Variants of a nanobody against a Sel1 repeat protein

The target was a Sel1 repeat protein from Alphaproteobacteria.

Target sequence: MAYSDTPVEPANLLGAHSLPDDLYRAGLAYATGTGTEINLVEAHKWFNLAAVRGHEDARAQRQEMAEMLTSAEVKLALQSARDWMKLAN

Starting nanobody: EVKLVESGGGLVQPGGSLRLSCAASGFSGPPFQMGWYRQTPGKQRDLVADIFALGHIAYGDSVKGRFTISRDNTKNTVYLQMNSLKPEDTAVYYCAAIPPIRSTEKYWGQGTQVTVSS

Structure prediction before any mutation:
Amino acid sequence: MAYSDTPVEPANLLGAHSLPDDLYRAGLAYATGTGTEINLVEAHKWFNLAAVRGHEDARAQRQEMAEMLTSAEVKLALQSARDWMKLAN
Amino acid sequence: EVKLVESGGGLVQPGGSLRLSCAASGFSGPPFQMGWYRQTPGKQRDLVADIFALGHIAYGDSVKGRFTISRDNTKNTVYLQMNSLKPEDTAVYYCAAIPPIRSTEKYWGQGTQVTVSS
Repeated sequence: MAYSDTPVEPANLLGAHSLPDDLYRAGLAYATGTGTEINLVEAHKWFNLAAVRGHEDARAQRQEMAEMLTSAEVKLALQSARDWMKLAN
Repeated sequence: EVKLVESGGGLVQPGGSLRLSCAASGFSGPPFQMGWYRQTPGKQRDLVADIFALGHIAYGDSVKGRFTISRDNTKNTVYLQMNSLKPEDTAVYYCAAIPPIRSTEKYWGQGTQVTVSS
């Protein structure tokens, strides 16, 4: 079966019941520009959320994003992840 | 000028092995990410393997355990060792790289054909 490397679709289609792998794949899509623009702030956000939900590789990938981001950008990504968790409740 | 040069593709029998190489030039430093993607006709490019600046690796689900990516930063070269090849691995394999620091650009090689057939 062909596996789409979405997200060509907006990340707002992810929700409270999304699997950790889905969040991780959103992070990878933004980190690599696959099906979307490269956006390392978004990638950090989605890897962070995947890590919170127990994805084994997500914490290390979040650190890869942080290597390229300023401290202000990391703070933005962290805030965006917190905001998302509030809305997904 | 950025260039990605792939090599190592070809025809191989099921169960066989191939090693792909991709040499990158023209970047101002080691790329943030280098990796391999593959595409069959009528489908999107799928992640095969990526290796990032700190060394973390991501594999596509269908190749985990069979393929190994490695990177030589002194030569800006990435390798893909493909073992236990299956007919389903038949595709054009593309090398990709994301430059260091704040780039939204992803560079692609021209692709190399891998065919797994009896």

Nothing was measured at the bench, and all structures and outcomes here are computed predictions.

The first step combined A53P in CDR2 with I98N in CDR3 (numbering runs sequentially along each chain). A53 had a backbone hydrogen bond to target E64, and I98 rested against target I38. Computed binding went up sharply, and this became the working design. P53 lay against target E67 and M68, while N98 only grazed I38. Framework Y37 and L47 settled onto target T32, and binder F32 loosened its contact with target E64, M65 and M68. Proline may have stiffened CDR2 in a useful shape, but this step alone could not separate the two replacements.

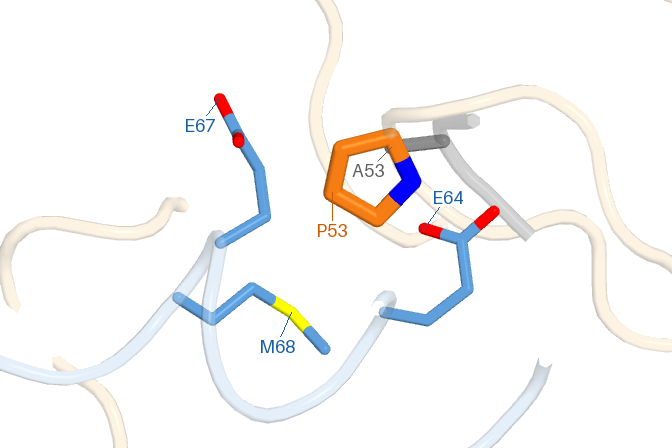
A53P beside target E64, E67 and M68, with the old side chain in gray, the new one in orange and target residues in blue. The close-ups each come from a single predicted structure, whose polar contacts are dashed; a bond that most other predictions lack is treated as absent in the text.

Next came G55I, at a CDR2 glycine whose backbone hydrogen-bonded to target E64. The predicted effect was strongly negative, and no reliable binding pose emerged. Glycine allows backbone angles that a branched residue resists, so the turn probably depended on it.

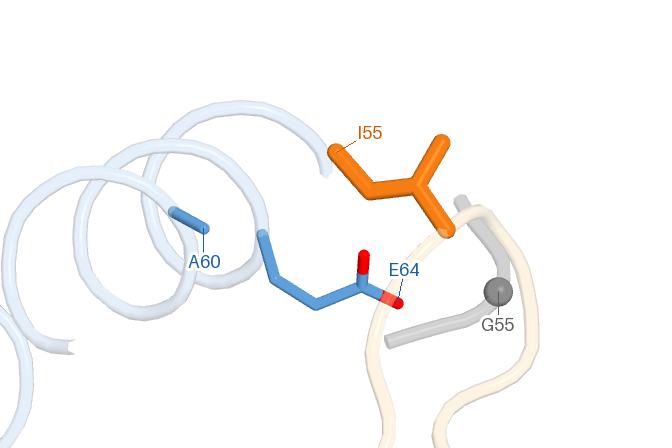
G55I with target A60 and E64.

S103P changed a CDR3 serine that sat against target L40. It was predicted to be highly deleterious. The nanobody could not be placed with confidence, perhaps because proline restricted the loop or needed more room than serine.

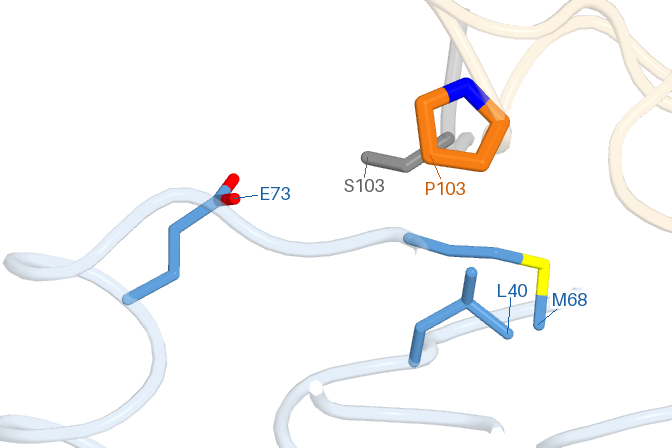
S103P overlaid on the earlier pose, near target L40, M68 and E73.

In CDR1, Q33N shortened a side chain that hydrogen-bonded to the backbone of target A31. Computed binding fell steeply, leaving the pose uncertain. Asparagine keeps the amide but is one carbon shorter, and it likely could not reach.

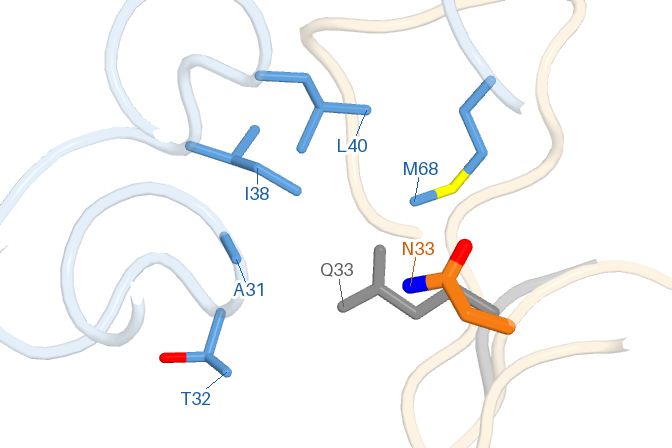
Q33N on the earlier pose, near target A31 and T32.

P53V replaced the binder proline lying against target E67 and M68. The predicted effect was negative, so proline stayed. V53 made the backbone hydrogen bond to target E64 that alanine had made, and binder F32 gained contact with target L40, E64 and M65, but framework Y37 and L47 left target T32. This resembled the starting arrangement, suggesting that proline helped seat the framework on the target.

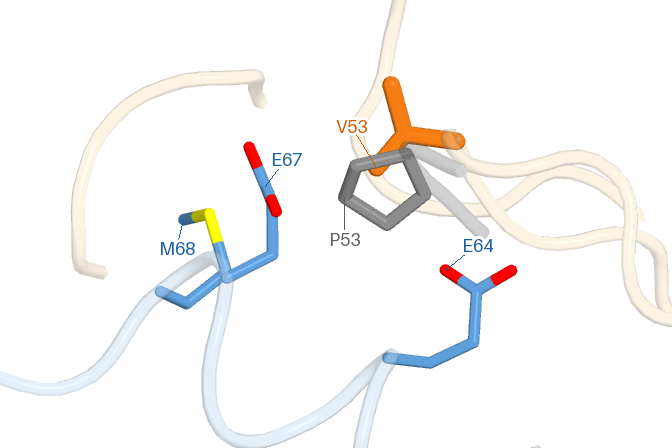
P53V with target E64, E67 and M68.

The following step paired G55D with N98Y. Binder G55 had its backbone bond to target E64, while N98 scarcely reached target I38. Together they sent computed binding far down, with no dependable pose. Losing the glycine and putting an acid near E64 was a plausible cause, though the tyrosine may have contributed.

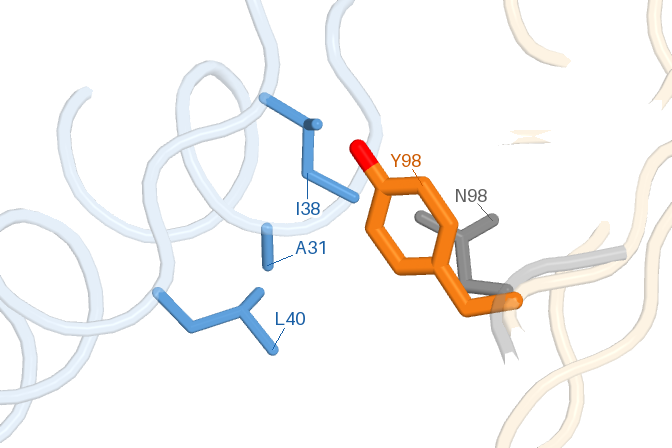
N98Y on the earlier pose, near target A31, I38 and L40.

H56Y altered a CDR2 histidine that leaned on target A60 and E64 and hydrogen-bonded to E64 through both backbone and side chain. The replacement was predicted to be severely deleterious. No convincing complex formed, and the longer tyrosine presumably could not reproduce the histidine's bonding geometry.

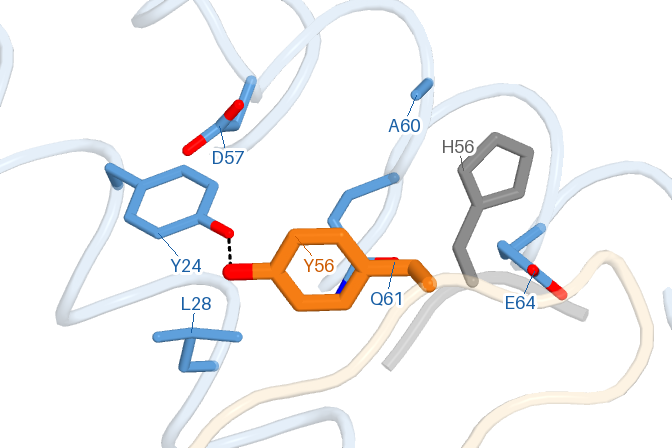
H56Y among target D57, A60, Q61 and E64.

T104L put leucine at a CDR3 position that only brushed target I38. Computed binding dropped heavily, and the pose became unreliable. So faint a contact did not explain the loss, although threonine may have supported the loop's own shape.

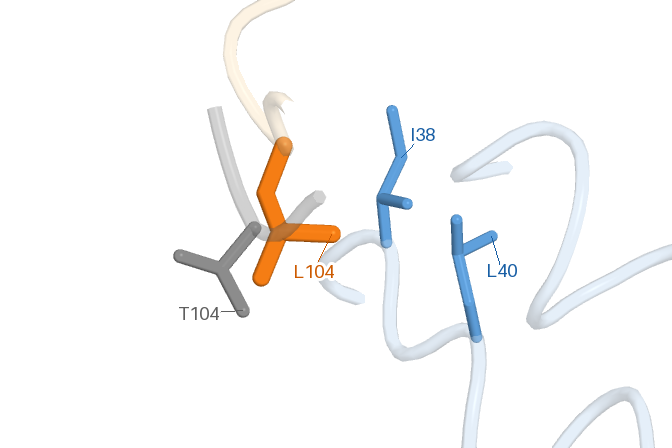
T104L with target I38 and L40.

A58T enlarged a CDR2 alanine nestled against target L28. The predicted effect was large and negative. There was no trustworthy pose to inspect, but the space beside L28 may have fitted little more than a methyl group.

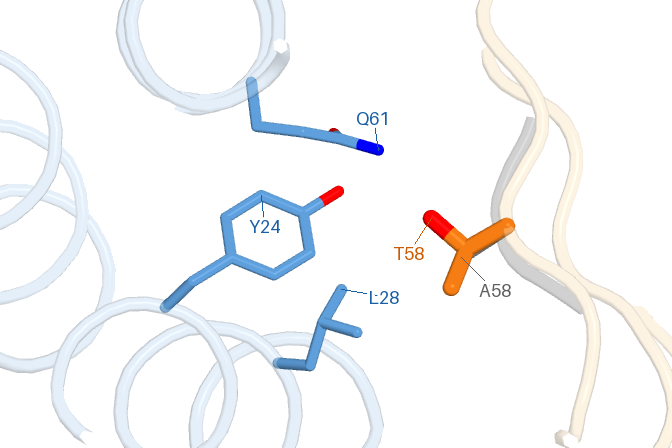
A58T on the earlier pose, near target Y24, L28 and Q61.

P100Y and T104Q came together in CDR3, where P100 lightly touched target M68 and T104 skimmed target I38. The pair was predicted to be very deleterious, and the nanobody's placement was unresolved. Either replacement could have disturbed the loop.

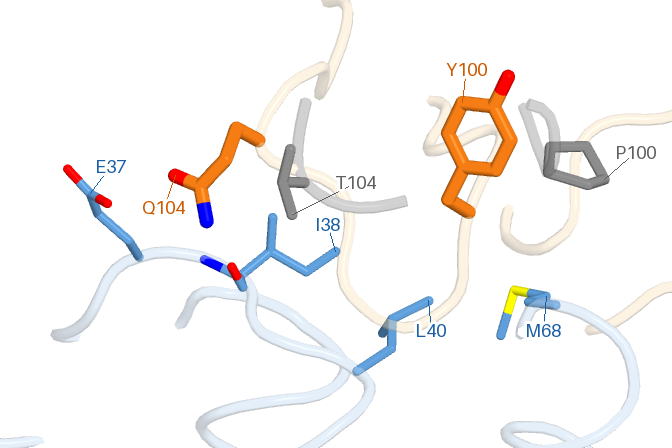
P100Y and T104Q on the earlier pose, near target I38, L40 and M68.

S103R returned to the binder serine beside target L40. Computed binding went down by a wide margin. The arginine lay against target M68 instead, the pose shifted, and binder Q33 lost its hydrogen bond to the backbone of target A31. Taken with S103P, this suggested a need for a small residue that leaves the backbone unconstrained.

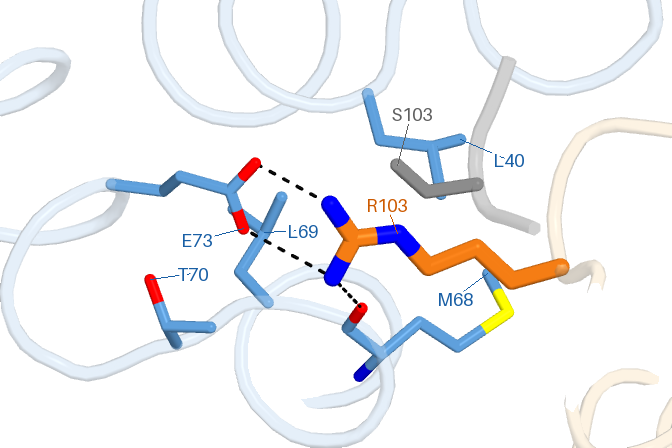
S103R with target L40, M68 and E73.

Another step joined D50N and F52Y in CDR2. D50 made marginal contact with target T32, whereas F52 was surrounded by target A31, Q61, E64, M65 and M68. The predicted effect was strongly negative, with no credible pose. The more enclosed F52 was the likelier source, but the pair could not establish that.

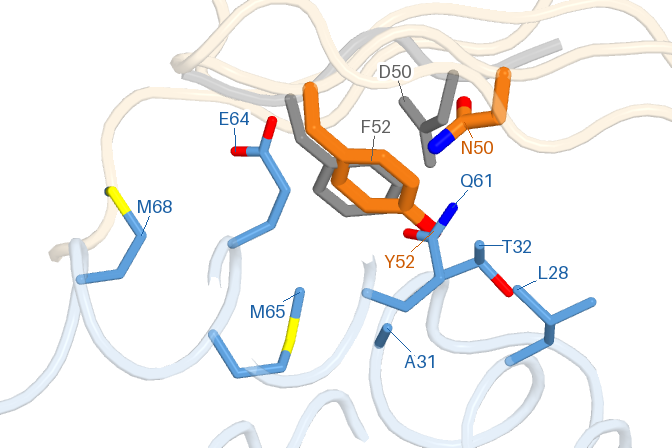
F52Y and D50N with target A31, T32, Q61, E64 and M65.

T104M tried a flexible side chain in place of the binder threonine at the edge of target I38. Computed binding declined sharply, and no clear pose was found. As with leucine, the loss of threonine's hydroxyl or compact branched shape may have unsettled CDR3.

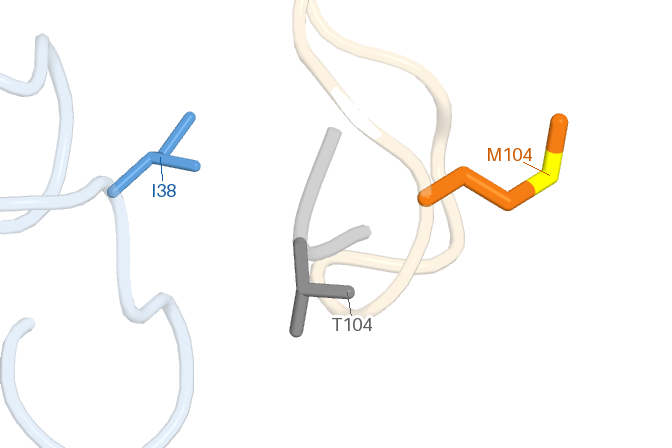
T104M on the earlier pose, beside target I38.

F52Y was then made alone, adding a hydroxyl to the binder ring set among target A31, Q61, E64, M65 and M68. It was predicted to be highly deleterious and left the complex ill defined. The hydroxyl probably lacked room or a bonding partner. This replacement was enough to account for the earlier pair's result, leaving the effect of D50N unknown.

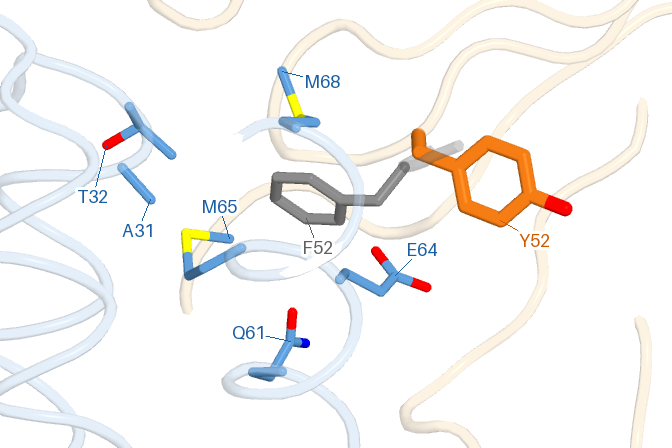
F52Y with target A31, Q61, E64, M65 and M68.

D50R reversed the charge of the binder aspartate that just reached target T32. Computed binding went far down, without a reliable pose. Arginine may simply have been too long for the gap between the proteins.

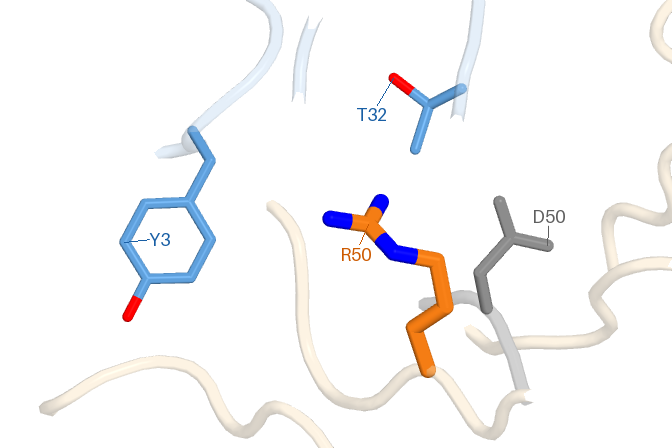
D50R with target Y3 and T32.

D50T gave that same position, still in light contact with target T32, a small neutral residue. The predicted effect was positive, and T50 entered the working design. It hardly touched T32 either, but binder F52 gained contact with target L28, and binder I57 formed a backbone hydrogen bond to target Q61. The benefit looked indirect: removing a charge without adding bulk may have let CDR2 sit closer.

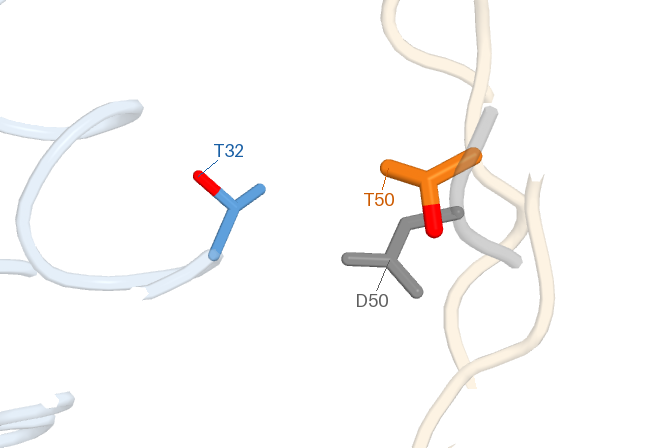
D50T beside target T32.

With T50 in place, F52Y was repeated, the phenylalanine now touching target L28, A31, Q61, E64 and M65. Computed binding dropped steeply, and the pose was again uncertain. The site seemed to reject the hydroxyl with either residue at binder position 50.

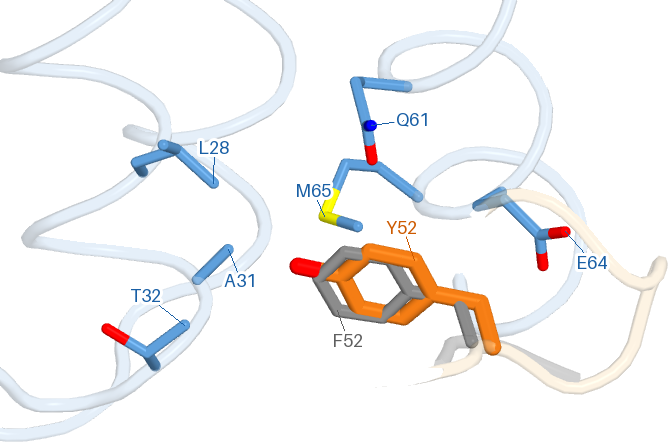
F52Y with target L28, A31, Q61, E64 and M65.

F32R replaced a CDR1 phenylalanine resting on target L40 and M68. It was predicted to be beneficial and was carried forward. R32 kept the M68 contact and hydrogen-bonded to the backbone of target E67, while binder K106 lost its bond to the backbone of target T32. Arginine likely suited this helix end because its stem could lie along methionine while its tip reached an exposed carbonyl.

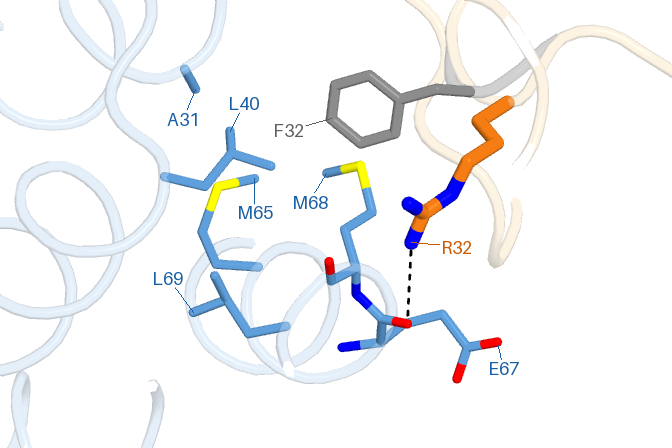
F32R with target L40, E67 and M68.

F52I and T104I were made together. Binder F52 covered target L28, A31, Q61, E64 and M65, and T104 by now sat against target I38. The predicted effect was severely negative, with no well-defined pose. Isoleucine may have filled the ring's place poorly, but other replacements of T104 had been costly alone, so either could have been responsible.

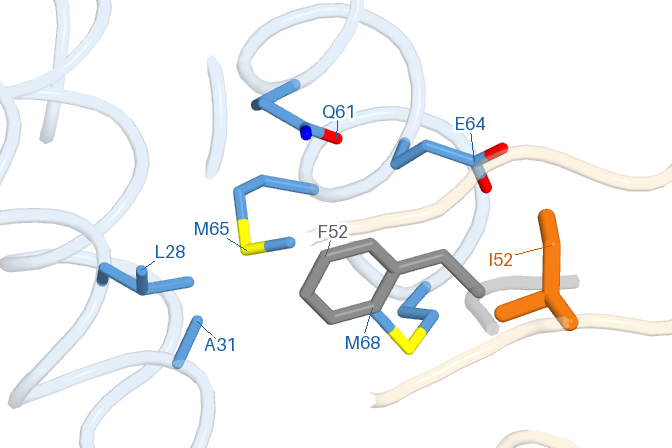
F52I on the earlier pose, near target L28, A31, Q61, E64 and M65.

The best design overall carried F32R, D50T, A53P and I98N. Its computed binding was far above that of the start, and its interface was predicted with confidence.

Its sequence: EVKLVESGGGLVQPGGSLRLSCAASGFSGPPRQMGWYRQTPGKQRDLVATIFPLGHIAYGDSVKGRFTISRDNTKNTVYLQMNSLKPEDTAVYYCAANPPIRSTEKYWGQGTQVTVSS

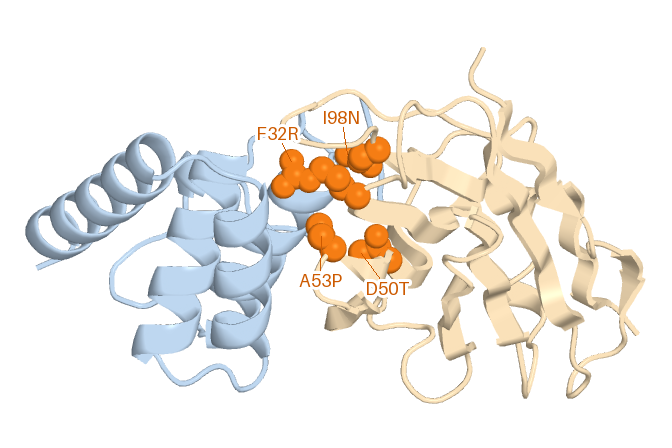
The whole final complex, with the target in pale blue, the binder in pale orange and side chains that differ from the start as orange spheres.

The predictions favored a binder whose CDR2 fitted closely against the target helix around E64. That meant phenylalanine at 52, proline at 53 against target M68, glycine at 55, histidine at 56 and a small alanine at 58 against target L28, with the backbone of binder L54, G55 and H56 bonding to E64. A small, neutral threonine was preferred at 50. In CDR1, the long polar side chains of R32 and Q33 reached the target backbone at E67 and A31.

The modelled interface also drew on the framework, though no step varied it. Binder Y37 and L47 lay on target T32, binder R38 and K43 formed salt bridges with target D5, and binder D61 paired with target R25. In CDR3, the predictions favored keeping the small hydroxyl-bearing S103 and T104. They argued against proline or arginine at binder position 103, larger side chains at 55, 56, 58 or 104, arginine at 50, a shorter amide at 33 and a hydroxyl on the ring of F52.